Scientist: This site on a bacterial DUF3795 domain-containing protein mixes charged side chains with aromatic and aliphatic ones. How can a nanobody cover the greasy parts without leaving charges cut off from water and unpaired?

The target sequence is MEEKITLCGDNCLVCPRYNAKSDEELKKVAELWYRVGWRNTVVSNVEISCLGCSSHKQCTYRLVECIQEHNVNKCNQCRKYPCEKINHMLIRSEEYKRNCKIKCSHEEYSILEKAFFEKEINLAK

The starting nanobody is QVQLVESGGGLVQAGGSLRLSCAASGFTVSYYQMRWYRQAPGKEREWVAAIDPIDGRTYYADSVKGRFTISRDNAKNTVYLQMNSLKPEDTAVYYCNVEISFATPIGRNYWGQGTQVTVSA

Predicted structure:
Amino acid sequence: MEEKITLCGDNCLVCPRYNAKSDEELKKVAELWYRVGWRNTVVSNVEISCLGCSSHKQCTYRLVECIQEHNVNKCNQCRKYPCEKINHMLIRSEEYKRNCKIKCSHEEYSILEKAFFEKEINLAK
Amino acid sequence: QVQLVESGGGLVQAGGSLRLSCAASGFTVSYYQMRWYRQAPGKEREWVAAIDPIDGRTYYADSVKGRFTISRDNAKNTVYLQMNSLKPEDTAVYYCNVEISFATPIGRNYWGQGTQVTVSA
């Protein structure tokens, strides 16, 4: 499986979920995802497992449809970039970032910041 | 609302074939990685196959590679698992699965009710 910056600007190479392989590591990820509100329970190791990450990772902003409609490979190649959809995503991402600062240890936050909260920088590349 | 409904399970003799279907609603199957898992009695649920969004690249667990084929029909919003050369160890409940992100970088898993596949010797 190939790791990359996703269409939403996330970094799979540093994602703790992508990198968790042992049962112990997966359990820690499931507990962290629950603590930060990204899941409503501590889910099973099977459910928290990551089967890989592609540049077309799922996203509620339907970026996969959008790049196909505009005949581009990523958002920064679009004439409308940065569009309303991207700006809304970035605003919401700042909300999640602030929540993680409160709920995570310094080490946990450092990892999540690199994985999920550098979207604007990553999207510009 | 997201919903997955499996069908097509049953009893089959070893060496036989079966085709499972997963009818999806509330999302478009071609924009998400769709997956099949199975769970045999007394065992943990295990991954079987996946199909990637858009280009439809497929992946298989080693235990089923060459015998099972995952596919989709975008017009019907349905994913399939064609199971050939079935063995008794393929006996399990088979589940369709998708993970969908709502408003965060992290999503929620959705599962169907499962469909029983029983392979007799």
């Amino acid at each position: 499986m190939e790791e990359k910056i996703t269409l939403c600007g996330d970094n799979c190479l540093v994602c703790p979920r992508y990198n968790a392989k042992s049962d112990e590591e997966l359990k820690k990820v499931a507990e962290l995802w629950y603590r930060v509100g990204w899941r409503n329970t501590v889910v099973s190791n099977v459910e928290i497992s990551c089967l890989g990450c592609s540049s077309h990772k799922q996203c509620t902003y339907r970026l996969v449809e959008c790049i196909q409609e505009h005949n581009v490979n990523k958002c920064n190649q679009c004439r409308k970039y940065p569009c309303e959809k991207i700006n809304h995503m970035l605003i919401r991402s700042e909300e999640y970032k602030r929540n993680c600062k409160i709920k995570c240890s310094h080490e946990e936050y450092s990892i999540l910041e690199k994985a999920f909260f550098e979207k604007e920088i990553n999207l510009a590349k | 609302q997201v919903q997955l409904v499996e069908s097509g399970g049953g009893l089959v003799q070893a060496g036989g074939s079966l085709r499972l279907s997963c009818a999806a609603s509330g999302f478009t199957v071609s924009y998400y990685q769709m997956r099949w898992y199975r769970q045999a009695p007394g065992k943990e649920r295990e991954w079987v196959a996946a199909i990637d969004p858009i280009d439809g690249r497929t992946y298989y667990a080693d235990s089923v590679k060459g015998r099972f084929t995952i596919s989709r029909d975008n017009a019907k919003n349905t994913v399939y698992l064609q199971m050939n050369s079935l063995k008794p160890e393929d006996t399990a409940v088979y589940y369709c699965n998708v993970e969908i992100s709502f408003a965060t970088p992290i999503g929620r898993n959705y599962w169907g009710q499962g469909t029983q596949v029983t392979v007799s010797a």

Colleague: That depends on where each side chain lands. The structures and binding effects here, however believable, are computed rather than measured. Numbering runs sequentially along each chain, not by an antibody scheme.

Scientist: Could S101Q/A103G, in CDR3, give the binder a tighter hold on the target?

Colleague: No, the predicted hold stays similar. Q101 hydrogen-bonds to target T60, which serine only grazes, but G103 gives up alanine's packing against target Y96. The two may cancel, and the starting nanobody remains our working design.

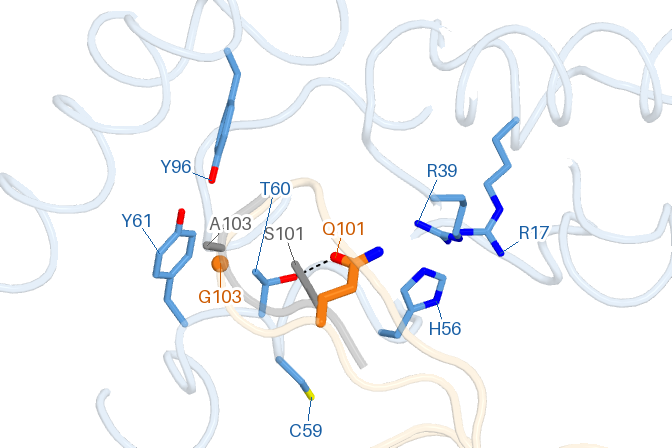
S101Q/A103G near target T60 and Y96, with old side chains gray, new ones orange and target residues blue. Here and below, any dashes link polar atoms that lie close in one sampled model; the text counts only contacts that most of the models share.

Scientist: Does F102Y/A103D/T104P, in the same loop, reduce binding?

Colleague: No, it increases predicted binding, and this becomes the working design. Where alanine simply rests against target Y96, D103 hydrogen-bonds to target Y61 and Y96 and forms a salt bridge with R92. Threonine makes little contact at 104, whereas proline nestles against target C8, C59 and Y61 and may stiffen the loop. Position 102 keeps its backbone hydrogen bond to target T60. The credit belongs to the three mutations together.

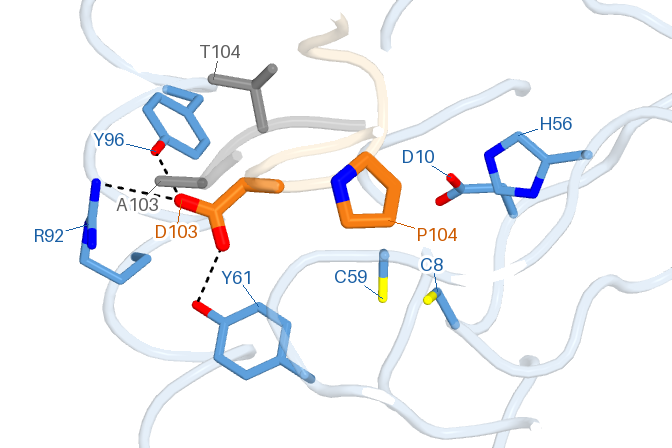
T104P and A103D among target C8, C59, Y61, R92 and Y96.

Scientist: If the working design acquires Y31F/I106V, which way would binding move?

Colleague: Probably nowhere; the prediction stays flat. In CDR1, F31 lies against target V64 and E65 as tyrosine does, while in CDR3 the shorter V106 still reaches target W38 and Y96. The trimmed atoms seem dispensable, but neither mutation is kept.

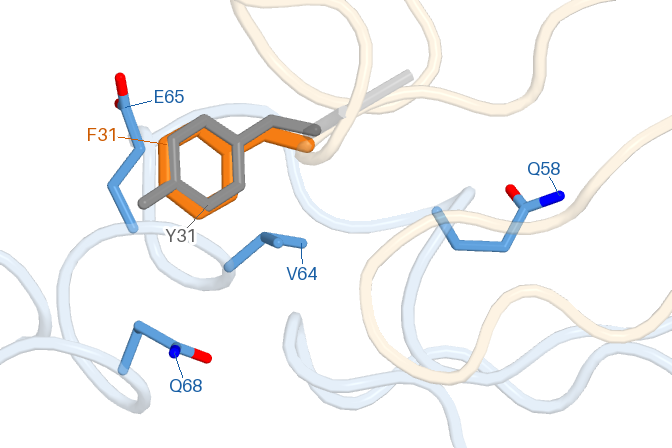
Y31F beside target V64 and E65.

Scientist: What happens to binding when CDR3 carries P105S/G107A?

Colleague: Predicted binding deteriorates sharply. P105 sits against target W38 and F116, with a backbone hydrogen bond to R39, while G107 makes only glancing contact. The variant has no reliable placement, so I can only infer that serine replaces the proline ring poorly among aromatics. The alanine could also contribute.

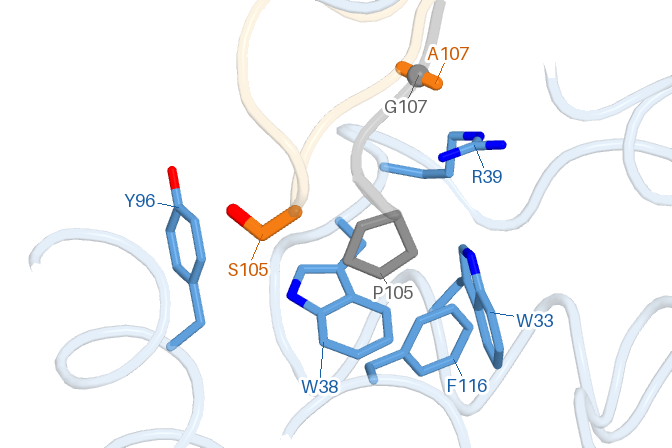
P105S/G107A laid onto the earlier pose, near target W38, R39 and F116.

Scientist: In the model, does E99M/Y102R tighten or loosen the complex?

Colleague: It loosens it greatly, leaving the binder's position uncertain. Methionine cannot replace the salt bridges from CDR3's E99 to target R17 and R39. Y102 bonds through its backbone to target T60, and arginine there adds positive charge. Both mutations plausibly make the loop less suited to a basic patch.

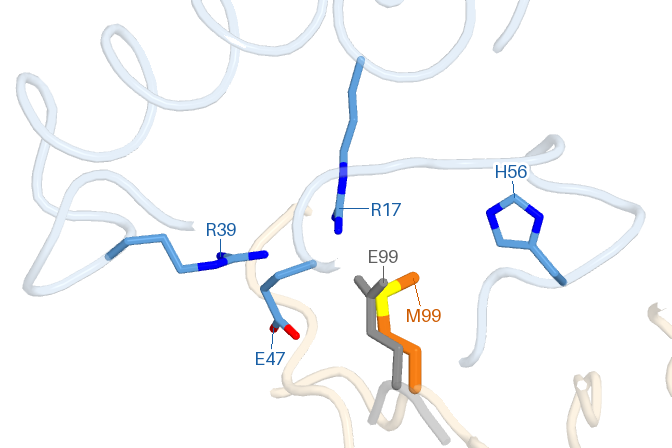
E99M beside target R17 and R39.

Scientist: Could I106R/G107L give a tighter hold?

Colleague: No, the modelled hold is similar, so the working design stands. R106 gives up isoleucine's packing against target W38 and Y96, while L107 gains a backbone hydrogen bond to target W38 and leans on R39. Neighbouring loop contacts also come and go, perhaps balancing out.

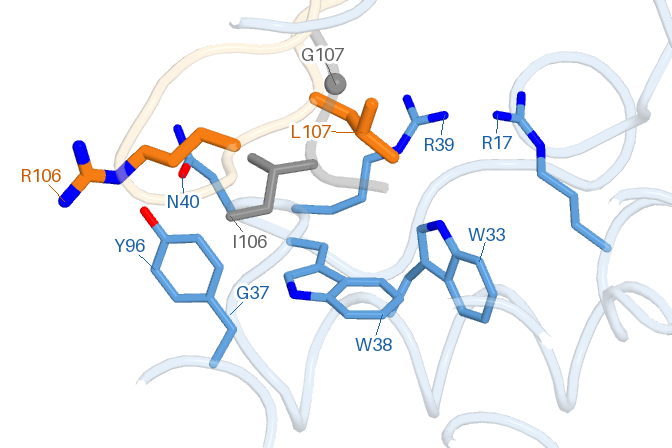
I106R/G107L near target W38, R39 and Y96.

Scientist: Does P104I/I106F reduce binding?

Colleague: Yes, predicted binding falls steeply. I104 makes a backbone hydrogen bond to target T60 but loses proline's fit against C8, C59 and Y61. F106 keeps target W38 but not Y96. The binder's Y102 and D103 also lose hydrogen bonds, suggesting that the bulkier pair disturbs the loop despite some new packing elsewhere.

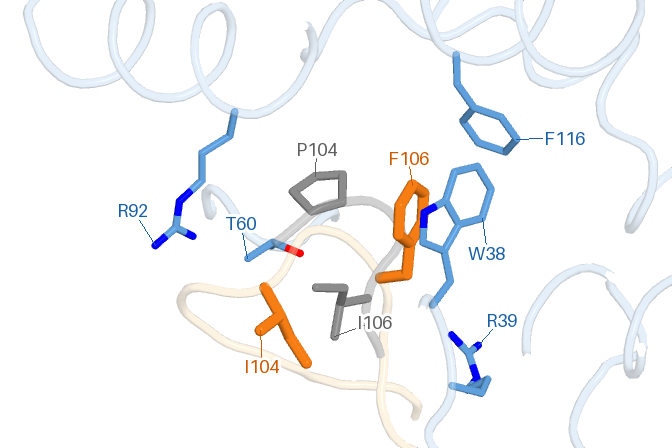
P104I/I106F near target W38 and T60, with the old binder laid onto the new pose.

Scientist: Suppose the working design acquires D52N/G107E. Where would binding go?

Colleague: It is expected to stay flat, and neither mutation carries forward. In CDR2, N52 still hydrogen-bonds to target S54, now to its backbone. E107 adds salt bridges to target R17 and R39 that glycine cannot make. The contacts don't explain why these bring no gain.

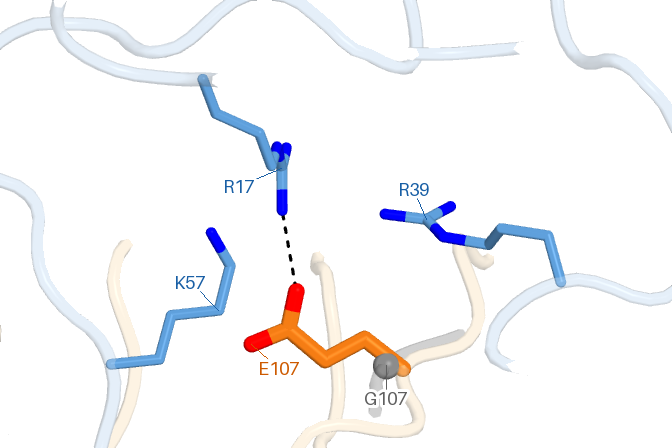
G107E with target R17, R39 and K57.

Scientist: What happens when the binder carries Y32Q/E99I/Y102E?

Colleague: Computed binding deteriorates badly, and no dependable arrangement emerges. CDR1 loses the ring that meets target Q58, and CDR3 loses the carboxylate that pairs with target R17 and R39. A new glutamate at 102, whose contact with target T60 is through the backbone in the working design, apparently cannot compensate.

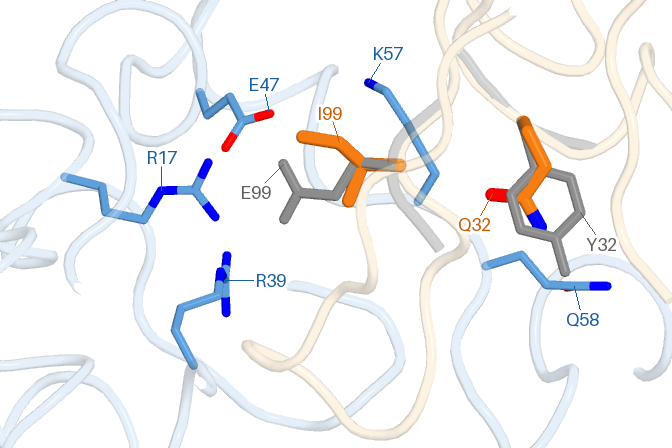
E99I and Y32Q laid onto the earlier pose, near target R17, R39 and Q58.

Scientist: Does Y31R/S101E tighten or loosen the modelled complex?

Colleague: It tightens it, and both mutations join the working design. R31 trades tyrosine's packing against target V64 and E65 for a salt bridge to E65 and a backbone hydrogen bond to Q58, although it lies near the target's positive R62. E101 keeps serine's contacts with target C59 and T60 and adds a salt bridge to R17. Matching charges at two separate patches is the likely benefit.

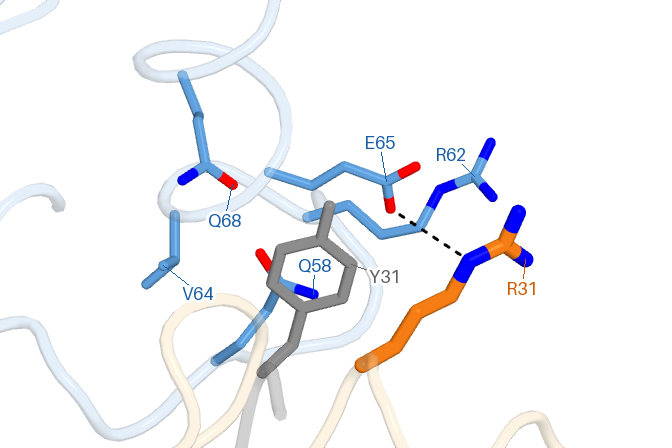
Y31R among target Q58, R62 and E65.

Scientist: Could I54Y/N109H give a tighter hold?

Colleague: Yes, a tighter predicted hold, making this the working design. In CDR2, Y54 retains isoleucine's packing against target V64 and E65 and adds a hydrogen bond to E65. In CDR3, H109 keeps asparagine's contact with target E47, reaches V43 and hydrogen-bonds to R39. Rings with polar groups seem to suit these mixed surfaces, though their separate effects are unknown. The binder's R31, E101 and D103 each give up a hydrogen bond in exchange.

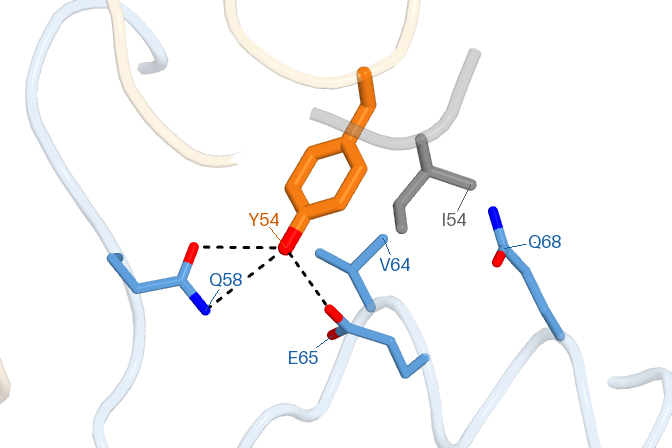
I54Y beside target V64 and E65.

Scientist: Does D103S/P104E reduce binding?

Colleague: Yes, the predicted loss is large, with no trustworthy placement. In the current working design, D103 pairs with target K119 despite lying near D10, and P104 rests against target W38 and Y96. Serine removes that charge, while glutamate brings a flexible, charged chain to an aromatic surface. Either could be costly.

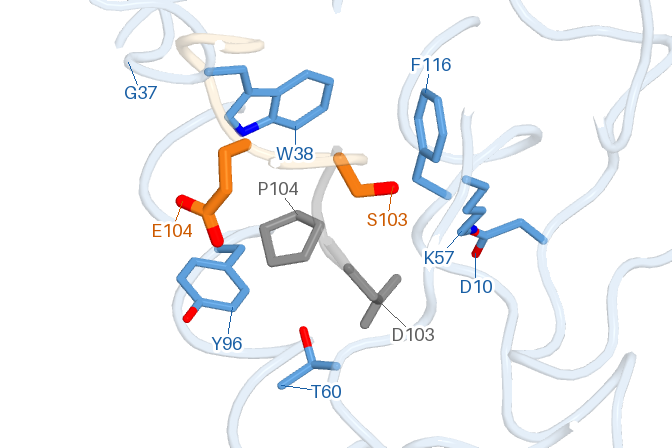
D103S/P104E laid onto the earlier pose, near target D10, W38 and Y96.

Scientist: With P53S/Y54I/G107E, which direction would binding move?

Colleague: Far downward, the model suggests, and the pose becomes uncertain. Isoleucine cannot make tyrosine's hydrogen bond to target E65. P53 hardly meets the target but may shape CDR2, and G107 now has a backbone hydrogen bond to target W38. Since earlier designs tolerate both I54 and E107, the cause is unclear.

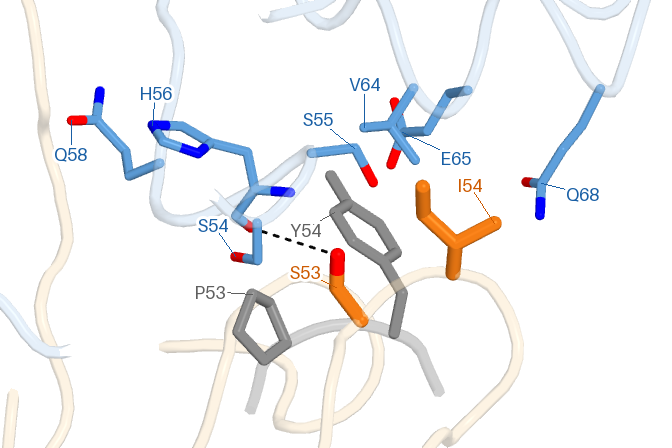
Y54I and P53S near target S54, V64 and E65.

Scientist: What happens to binding with R35Q/Y54K/E99S?

Colleague: It is predicted to deteriorate greatly, and the binder shifts. CDR1's position 35 leaves target L51 to hydrogen-bond with S44 and E47. K54 finds no lasting partner in place of target V64 and E65, and S99 bonds to target E47 instead of the two arginines. These new contacts seem a poor trade for the lost packing and salt bridges.

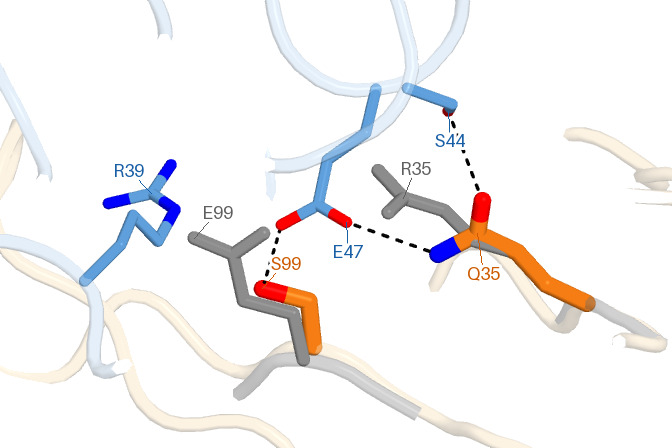
E99S and R35Q near target R39, S44 and E47, with the old binder laid onto the new pose.

Scientist: Does E101G/H109D tighten or loosen the computed complex?

Colleague: It loosens it severely, leaving no convincing pose. Glycine removes E101's salt bridges, now to both target R17 and R39. Aspartate replaces a ring touching target R39, V43 and E47 with a charge that E47 might repel.

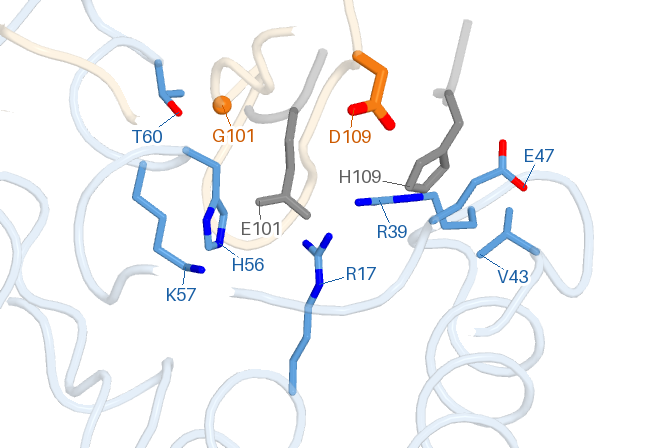
E101G/H109D among target R17, R39, V43 and E47.

Scientist: Could I106F/R108T, in CDR3, strengthen the hold?

Colleague: No, the predicted hold is much looser. F106 keeps target W38 and adds Y96, while T108 loses arginine's contact with target N40. That hardly explains so large a drop. Both designs containing F106 fare badly, but neither isolates it.

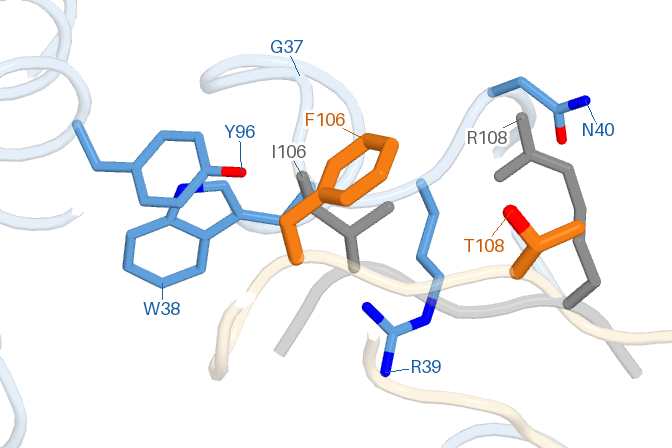
I106F/R108T near target W38, N40 and Y96.

Scientist: Does Y54R/G107S reduce binding?

Colleague: Yes, by a wide margin in the prediction. R54 still touches target V64 but loses tyrosine's packing and hydrogen bond with E65, so an opposite charge nearby does not guarantee a salt bridge. S107 keeps the backbone bond to target W38, though it might restrict the loop.

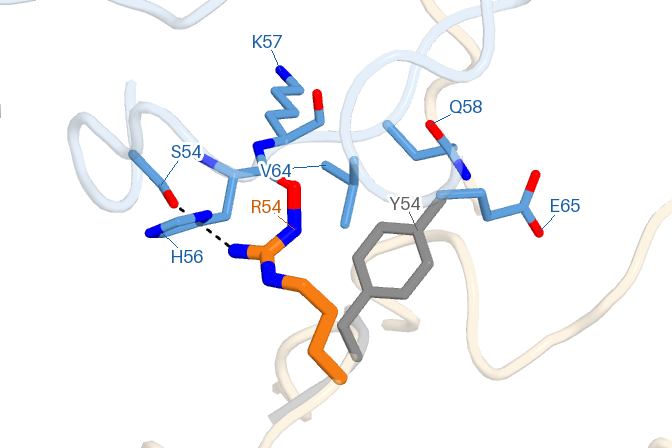
Y54R beside target V64 and E65.

Scientist: Which design comes out best overall?

Colleague: The one carrying Y31R/I54Y/S101E/F102Y/A103D/T104P/N109H. It is predicted to bind far better than the start, with a confidently modelled interface.

Its sequence is QVQLVESGGGLVQAGGSLRLSCAASGFTVSRYQMRWYRQAPGKEREWVAAIDPYDGRTYYADSVKGRFTISRDNAKNTVYLQMNSLKPEDTAVYYCNVEIEYDPPIGRHYWGQGTQVTVSA

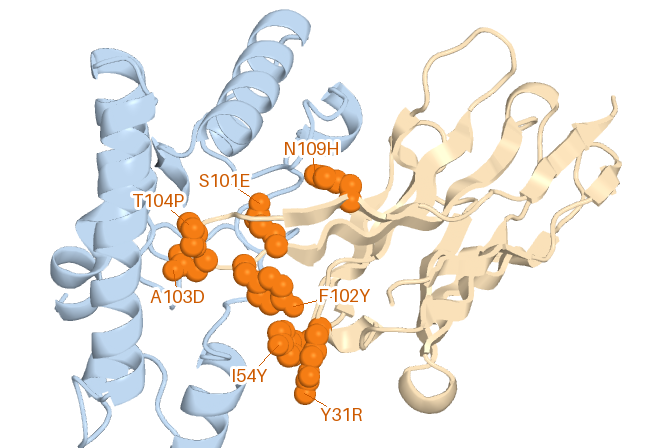
The final complex, with the target pale blue, the binder pale orange and side chains that differ from the start as orange spheres.

Scientist: So what does this target want from a binder?

Colleague: The predictions favor acidic CDR3 side chains, with E99 and E101 facing target R17 and R39, and D103 facing target K119. They favor compact nonpolar residues, P104, P105 and I106, on the aromatic patch around target W38. The binder's R31 and Y54 offer target E65 a positive charge and a hydrogen-bonding ring, while H109 lays a polar ring against target R39, V43 and E47. Framework aromatics Y37, W47 and W111 cover target V46, L51 and E47.

The predictions argue against removing those acids, replacing the two prolines, putting phenylalanine at 106 or placing a basic side chain at 54. Because the mutations come in groups, each of these preferences is an inference. An extra salt bridge alone is no promise of better predicted binding, so check what the rest of the loop gives up to make any new contact.